Client: The target is an Hpt domain-containing protein from a Flavobacteriales bacterium: MQHHHTQLEQLRTLCNGDVERMKRYITMFLQGTPQVLEQMRADQVAGQLESLARNAHGLKPQAAYMGATVLNEQLQRLEQLGREGDLQGSVSALDECVRTHAAVMDELKALLDQL

The starting nanobody is: QVQLVESGGGMVQPGGSLRLSCAASGFTFSKYYMSWVRRAPGKGPEWVSYINPDGGVTLYADSVKGRFTISRDNAKNTLYLQMNSLKPEDTALYYCARENFYYLGFDYWGQGTQVTVSS

Predicted structure:
């Protein structure tokens, strides 16, 4: 049994089966999301939890379009911790997001090559 | 307030070249993915190419790969499309479009510039 961190059927439906649109949106995820996560870590280290929460909130649609359900749930938890001011809780929550995001990135790179 | 103004279209023979420009204003150009989209006579819009905010990542439709080059000059708020080895099927109205990274899709378009490739 193979475990997946992504599911492209939602993206395929959004794109009406247009593979070129799917490739475009996958490429945008791959290029753009690492920088957002780097900013989230910087905000956490600086204690700027409202900014952390805003960036976690903003990434949820991207995770949802890629069918990255675990990442989406982790981002929702991280957003909540940031709004609650729970700096200590946010450390482990962001660590989880970073690990899941790396797995999502690897899967999307492989899937992009197959399209 | 957001404005995208395309230019550089014209009539050219097959095998020729054109360079399109898109002047952007009313927003922080350097923060946005930008695309070229074309509409051939009697057809719907066809995405041509995009470029990321800093210009380091580009993507092309298969129909133009190897012939077209997208670029940007963030100091001049200008997007470019260099079109080489033009074919009659490249005849279209070419639009500059601003991408929305988070919610996917285009939120602003220019008026378009006409490219006609014929003998």
């Amino acid at each position: 049994m193979q475990h997946h961190h992504t599911q492209l059927e939602q993206l395929r439906t959004l794109c009406n089966g247009d593979v070129e649109r799917m490739k475009r949106y996958i490429t945008m995820f791959l290029q753009g999301t690492p920088q957002v996560l780097e900013q989230m870590r910087a905000d956490q280290v600086a204690g700027q939890l409202e900014s952390l929460a805003r960036n976690a909130h903003g990434l949820k649609p991207q995770a949802a379009y890629m069918g990255a359900t675990v990442l989406n749930e982790q981002l929702q938890r991280l957003e909540q911790l940031g709004r609650e001011g729970d700096l200590q809780g946010s450390v482990s929550a962001l660590d989880e997001c970073v690990r899941t995001h790396a797995a999502v990135m690897d899967e999307l790179k492989a899937l992009l090559d197959q399209l | 307030q957001v404005q995208l103004v395309e230019s550089g279209g014209g009539m050219v023979q097959p095998g020729g070249s054109l360079r399109l420009s898109c002047a952007a204003s009313g927003f922080t150009f350097s923060k946005y993915y930008m695309s070229w989209v074309r509409r051939a006579p009697g057809k719907g819009p066809e995405w041509v190419s995009y470029i990321n905010p800093d210009g380091g990542v580009t993507l092309y439709a298969d129909s133009v790969k190897g012939r077209f080059t997208i670029s940007r000059d963030n100091a001049k708020n200008t997007l470019y499309l260099q079109m080489n080895s033009l074919k009659p099927e490249d005849t279209a109205l070419y639009y500059c479009a601003r991408e929305n990274f988070y919610y996917l899709g285009f939120d602003y378009w220019g008026q378009g510039t006409q490219v006609t490739v014929s003998s």

Consultant: Every structure and outcome here is a computed prediction, not a measurement.

Client: The first round is Y33M+V57Q, numbering sequentially along each chain. What happens?

Consultant: The binder's Y33, in CDR1, lies against target M28, and its V57, in CDR2, against target Q31. Computed binding goes down. The variant has no reliable placement on the target, so the loss cannot be traced to either replacement.

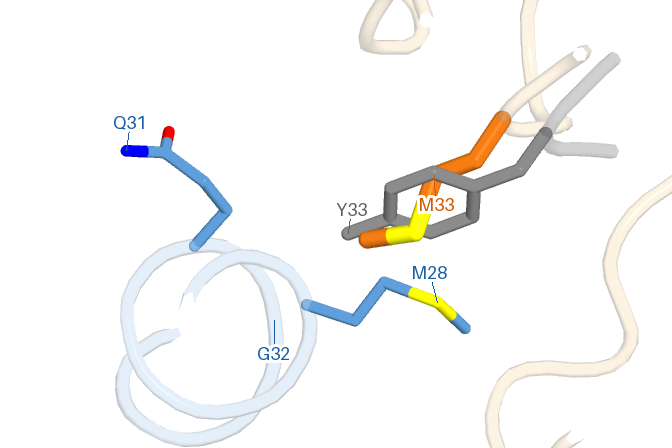
Y33M near target M28, Q31 and G32, with the old side chain gray, the new one orange and target residues blue. Here and below, any dashes link polar atoms that lie close in one sampled model; a bond that most other predictions lack is treated as absent in the text.

Client: What about Y50H+E99W?

Consultant: Y50 in CDR2 touches target R24, T27 and M28, while E99 in CDR3 forms a salt bridge with that same arginine. The predicted effect is strongly negative. The new contacts are uncertain, but tryptophan cannot supply glutamate's negative charge, which may be part of the cost.

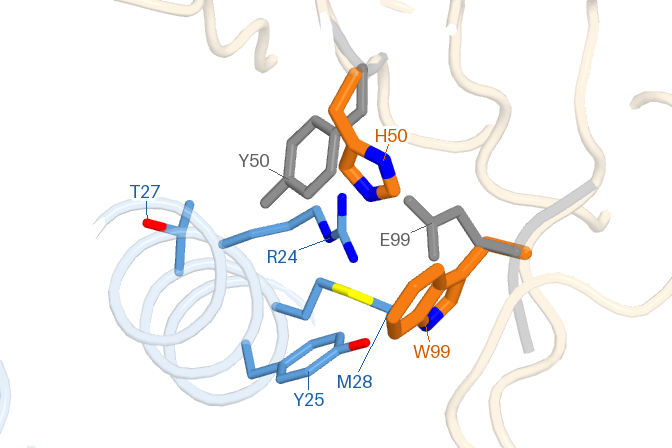
Y50H+E99W laid onto the earlier design's pose, beside target R24, Y25, T27 and M28.

Client: And L104P?

Consultant: L104, in CDR3, rests against target L14, Y25 and Y65. Predicted affinity is much lower, and no dependable complex emerges. Proline reaches less far and constrains the backbone, so it probably suits this hydrophobic patch poorly.

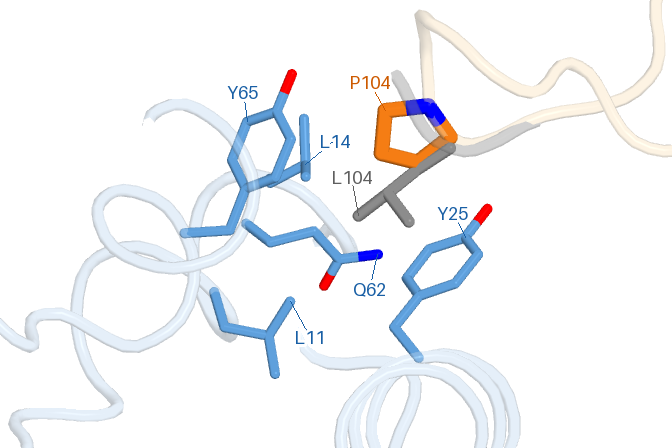
L104P laid onto the earlier design's pose, near target L14, Y25 and Y65.

Client: How does L104M fare?

Consultant: It replaces the same leucine, facing target L14, Y25 and Y65, and is predicted to diminish binding sharply. Where the methionine settles is unclear. Since it is also hydrophobic, the result suggests that shape or rigidity matters here too.

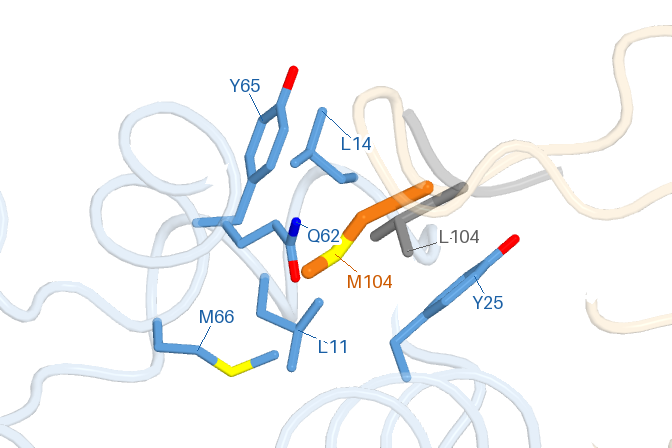
L104M among target L14, Y25, Q62, Y65 and M66.

Client: Next is F101K+L104P.

Consultant: Along with that leucine, this changes CDR3's F101, which contacts target M28, G32 and Q62 and makes a backbone hydrogen bond to the last. The pair is predicted to bind worse. The drop is smaller than with L104P alone, and there is no trustworthy structure to explain why.

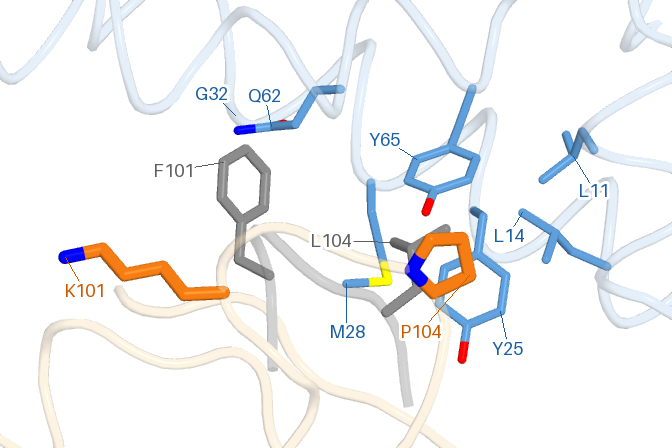
F101K+L104P with target L14, Y25, M28, G32, Q62 and Y65.

Client: What does N100I+F106W do?

Consultant: Both sit in CDR3, where N100 only grazes target M28 and F106 only grazes target R24. Computed binding goes down steeply, leaving the binding geometry unresolved. Such light contacts do not explain the loss, though either residue might help shape the loop.

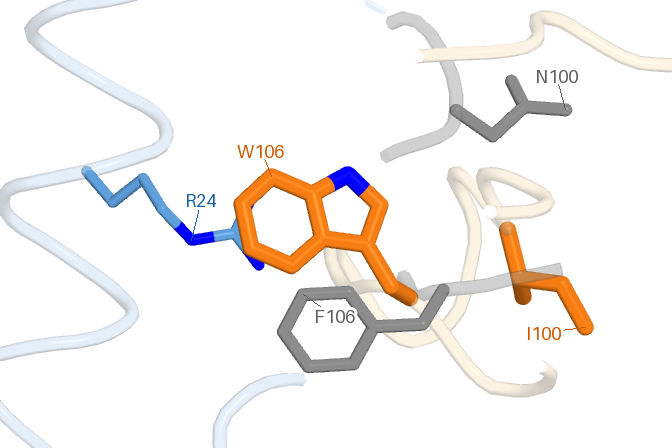
N100I+F106W with target R24.

Client: And N52S?

Consultant: N52, in CDR2, leans on target Q31. The predicted effect is negative. The variant cannot be placed with confidence, but in this design the shorter serine may give up a useful contact.

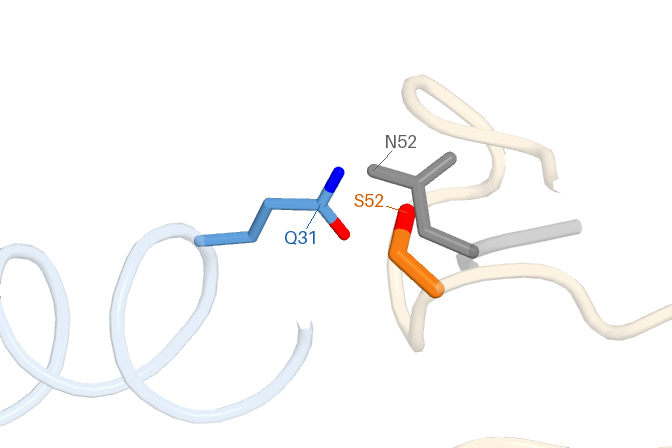
N52S beside target Q31.

Client: What about N52S+L104I?

Consultant: This alters both the contact with target Q31 and those with target L14, Y25 and Y65. The variant is predicted to bind far worse, with no clear bound arrangement. The drop exceeds that of N52S alone, so isoleucine, which branches closer to the backbone than leucine, probably adds a penalty.

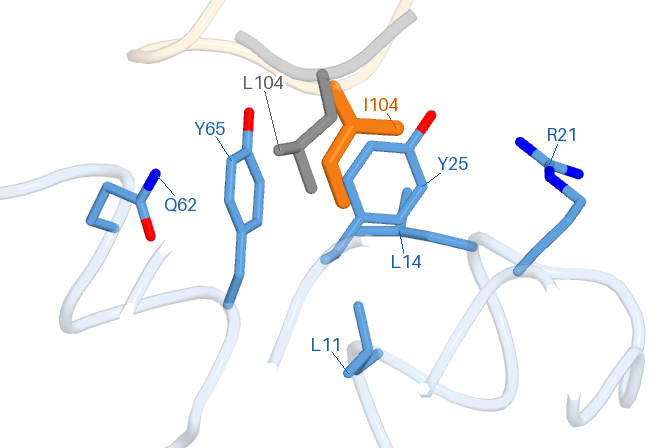
L104I near target L14, R21, Y25 and Y65.

Client: How about Y33T+N52A?

Consultant: Binder Y33 meets target M28, and binder N52 meets target Q31. Predicted affinity is much lower, and the starting sequence is still the working design. No new contacts can be assigned, though shrinking both side chains plausibly removes too much packing surface.

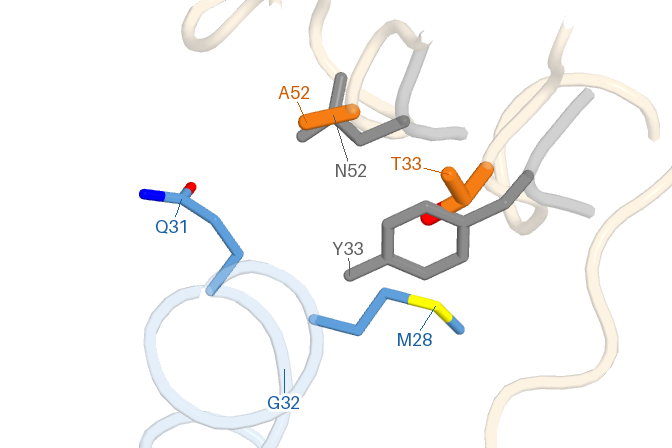
Y33T+N52A with target M28, Q31 and G32.

Client: The next round is Y50F.

Consultant: That removes the hydroxyl from the CDR2 tyrosine lying against target R24, T27 and M28. It is predicted to boost binding greatly, and this becomes the working design. F50 keeps target R24 and M28 but lets go of T27. Elsewhere, binder Y33 gains a hydrogen bond to the backbone of target G32, binder N52 gains one to target Q31, and framework W47 reaches target E20. Keeping the ring while shedding its polar tip may let the whole face settle better.

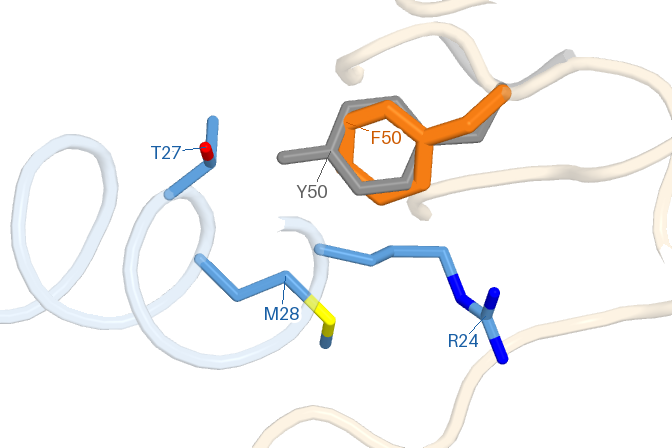
Y50F beside target R24, T27 and M28.

Client: With F50 in place, what does E99Y do?

Consultant: Binder E99 has its salt bridge to target R24 and now also touches target M28. Computed binding goes down sharply. No reliable structure results, but this single replacement supports the inference that the arginine needs an acidic partner, which neither tyrosine nor the earlier tryptophan provides.

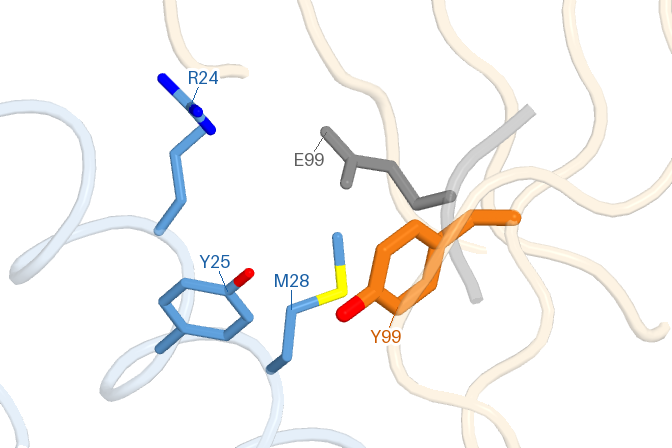
E99Y near target R24, Y25 and M28.

Client: And Y102H?

Consultant: Y102, in CDR3, lies over target G58. The predicted effect is strongly negative. Histidine keeps that contact and adds a hydrogen bond to the glycine's backbone, while binder F101 loses target T33. Perhaps the larger ring better covers the flat spot that glycine leaves on a helix. An extra hydrogen bond need not be a net gain.

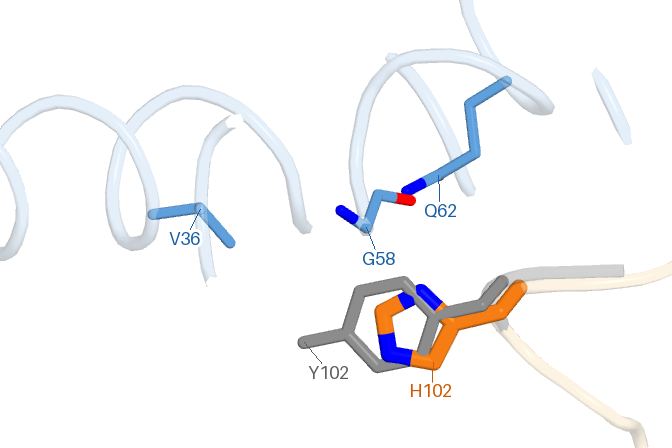
Y102H with target V36, G58 and Q62.

Client: What happens with F101P+L104P?

Consultant: In the working design, F101 touches target M28, G32, T33, L59 and Q62, and L104 touches target L14, Y25, M28 and Y65. The pair is predicted to bind much worse. P101 merely brushes target Q62, without the backbone hydrogen bond, and P104 loses target M28, although binder Y103 picks up target Y65. Lost packing and a constrained loop are both likely causes.

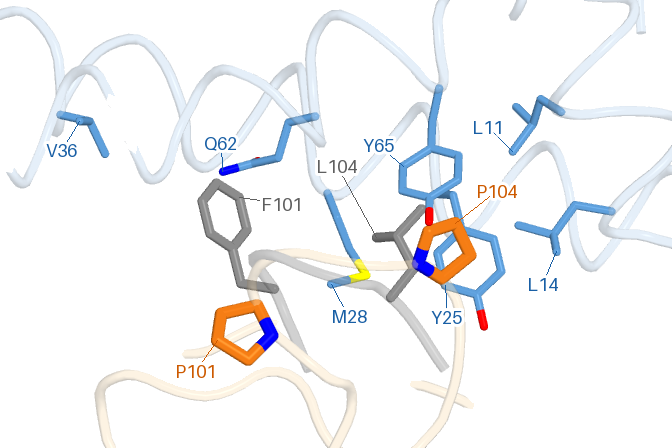
F101P+L104P among target L14, Y25, M28, V36, Q62 and Y65.

Client: And F101H+L104Y?

Consultant: These replace the same two residues, which share target M28 and lie respectively toward target G32 and Y25. Predicted affinity is far lower. Y104 keeps the leucine's partners and adds target Q62 and M66, but H101 hardly reaches target M28 and Q62. The contacts point to position 101 as the trouble, though this round does not separate the two.

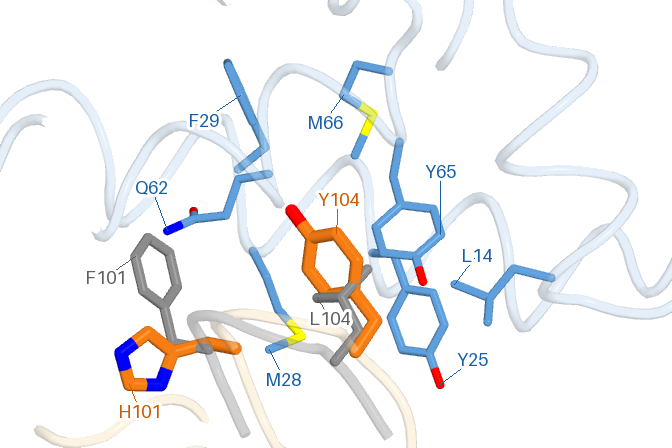
F101H+L104Y with target L14, Y25, M28, Q62, Y65 and M66.

Client: What about Y103I?

Consultant: Y103, in CDR3, sits against target P61. The replacement is predicted to diminish binding greatly. Isoleucine leaves the proline and only skims target Y65, and binder L104 loses target M28. This suggests that a change here can also unseat the neighbouring residue.

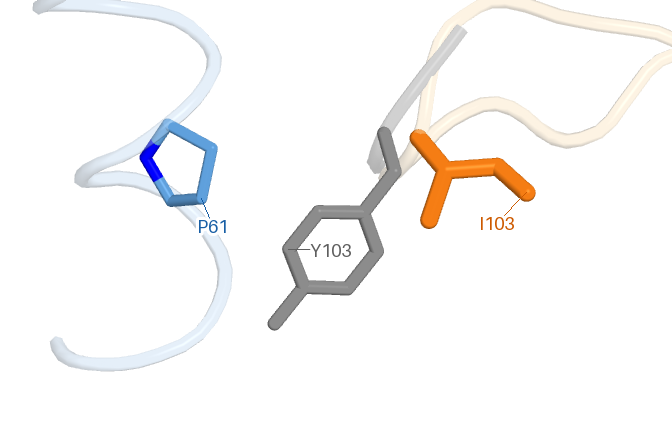
Y103I beside target P61.

Client: Next comes L104D+F106D.

Consultant: Binder L104 faces target L14, Y25, M28 and Y65, while binder F106 just reaches target R24. Computed binding goes down a long way, and the variant finds no convincing position. Burying a charge in the hydrophobic patch is a likely cost, though F106D may contribute.

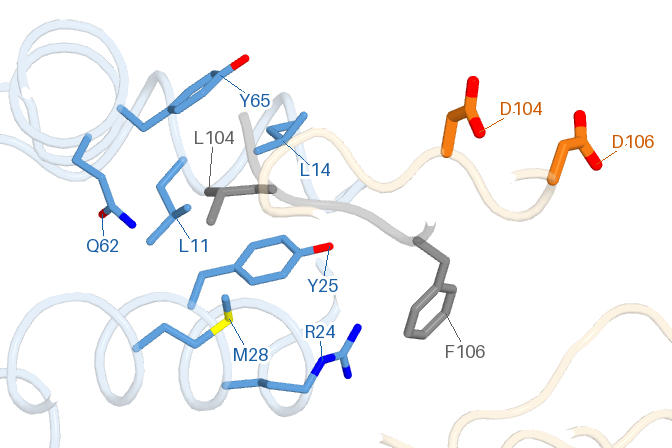
L104D+F106D laid onto the earlier design's pose, near target L14, R24, Y25, M28 and Y65.

Client: How does Y103V+L104F fare?

Consultant: The binder's tyrosine rests on target P61, and its leucine on target L14, Y25, M28 and Y65. The predicted effect is positive, so both replacements join Y50F in the working design. V103 holds on to target P61, F104 adds target Q62 and M66 to the leucine's partners, and binder F101 gains target V36. A ring at 104 may fill the patch more fully, but neither replacement can be credited alone.

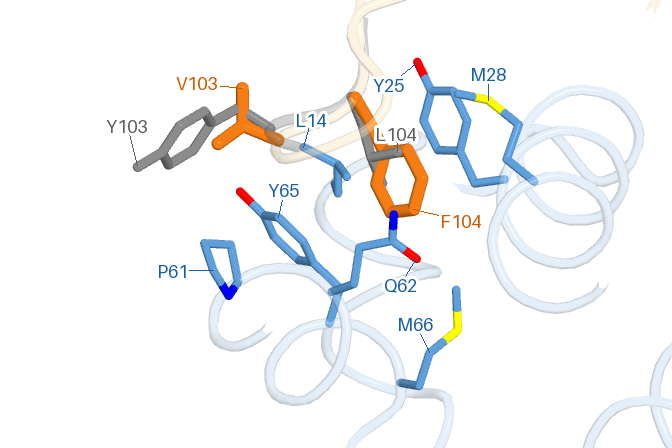
Y103V+L104F among target L14, Y25, M28, P61, Q62, Y65 and M66.

Client: What about N52S+F104Y?

Consultant: Binder N52 hydrogen-bonds to target Q31, and binder F104 contacts target L14, Y25, M28, Q62, Y65 and M66. Predicted affinity is higher, and both are carried forward. Y104 retains those contacts and adds hydrogen bonds to target Q62 and the backbone of target Y25. S52 scarcely reaches target Q31 and binder V57 loses it, but binder Y33 now hydrogen-bonds to it. Since N52S alone is unfavorable in the starting design, the tyrosine plausibly drives the gain, although the surroundings have changed and nothing isolates it.

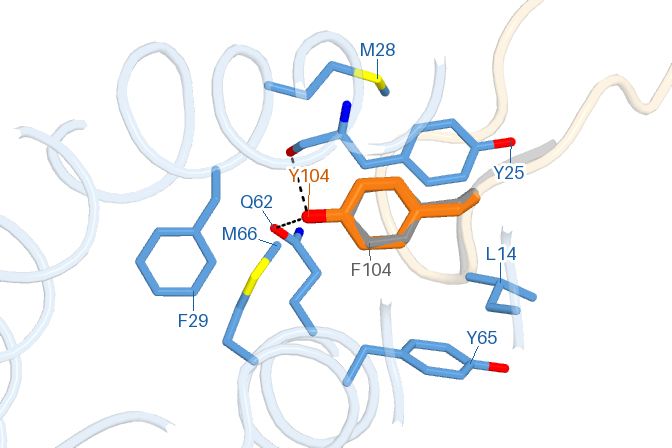
F104Y with target L14, Y25, M28, Q62, Y65 and M66.

Client: And Y102F+F106E?

Consultant: Binder Y102 covers target G58, and binder F106 lightly brushes target R24. The variant is predicted to bind worse, so the working design stays. F102 still covers the glycine, and E106 forms a salt bridge with the arginine. These contacts do not account for the loss.

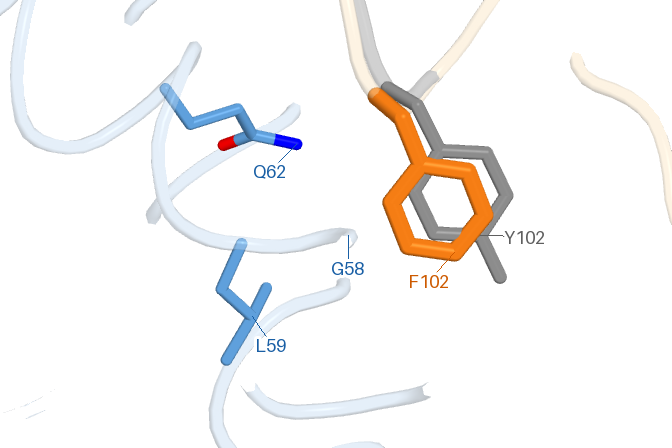
Y102F near target G58, L59 and Q62.

Client: Which design comes out best overall?

Consultant: The one carrying Y50F+N52S+Y103V+L104Y, which is predicted to bind far better than the start and has a confidently modelled interface: QVQLVESGGGMVQPGGSLRLSCAASGFTFSKYYMSWVRRAPGKGPEWVSFISPDGGVTLYADSVKGRFTISRDNAKNTLYLQMNSLKPEDTALYYCARENFYVYGFDYWGQGTQVTVSS

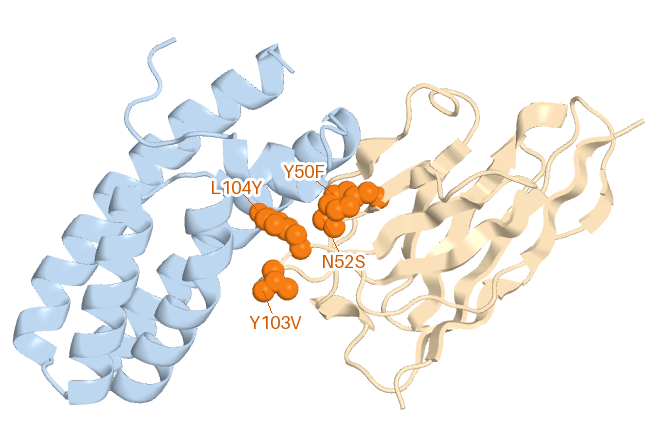
The whole final complex, with the target pale blue, the binder pale orange and the side chains that differ from the start as orange spheres.

Client: So what does this target want from a binder?

Consultant: The predictions favor aromatic CDR3 side chains laid against its helices. Binder F101 spans target M28, G32, T33, V36 and Q62. Alongside it, position 104 does best as tyrosine, whose ring fills the patch around target L14, Y25, Y65 and M66 while its hydroxyl finds polar partners. Between them, the favored choices are tyrosine at 102, over target G58, and a residue at 103 that stays on target P61, as valine does next to an aromatic 104.

Around target R24 and M28, the predictions favor glutamate at binder position 99 for the salt bridge and phenylalanine at 50 for packing. Binder Y33 adds hydrogen bonds to target Q31 and G32. Serine at 52 appears in an improved design only together with Y104.

They disfavor proline or methionine at 104, an aromatic at 99, histidine at 102 and isoleucine at 103. On the weaker evidence of paired replacements, they also disfavor isoleucine or aspartate at 104 and giving up binder Y33, F101 or F106. A new hydrogen bond or salt bridge is not enough by itself, and the modelled gains come where the main packing is kept or extended.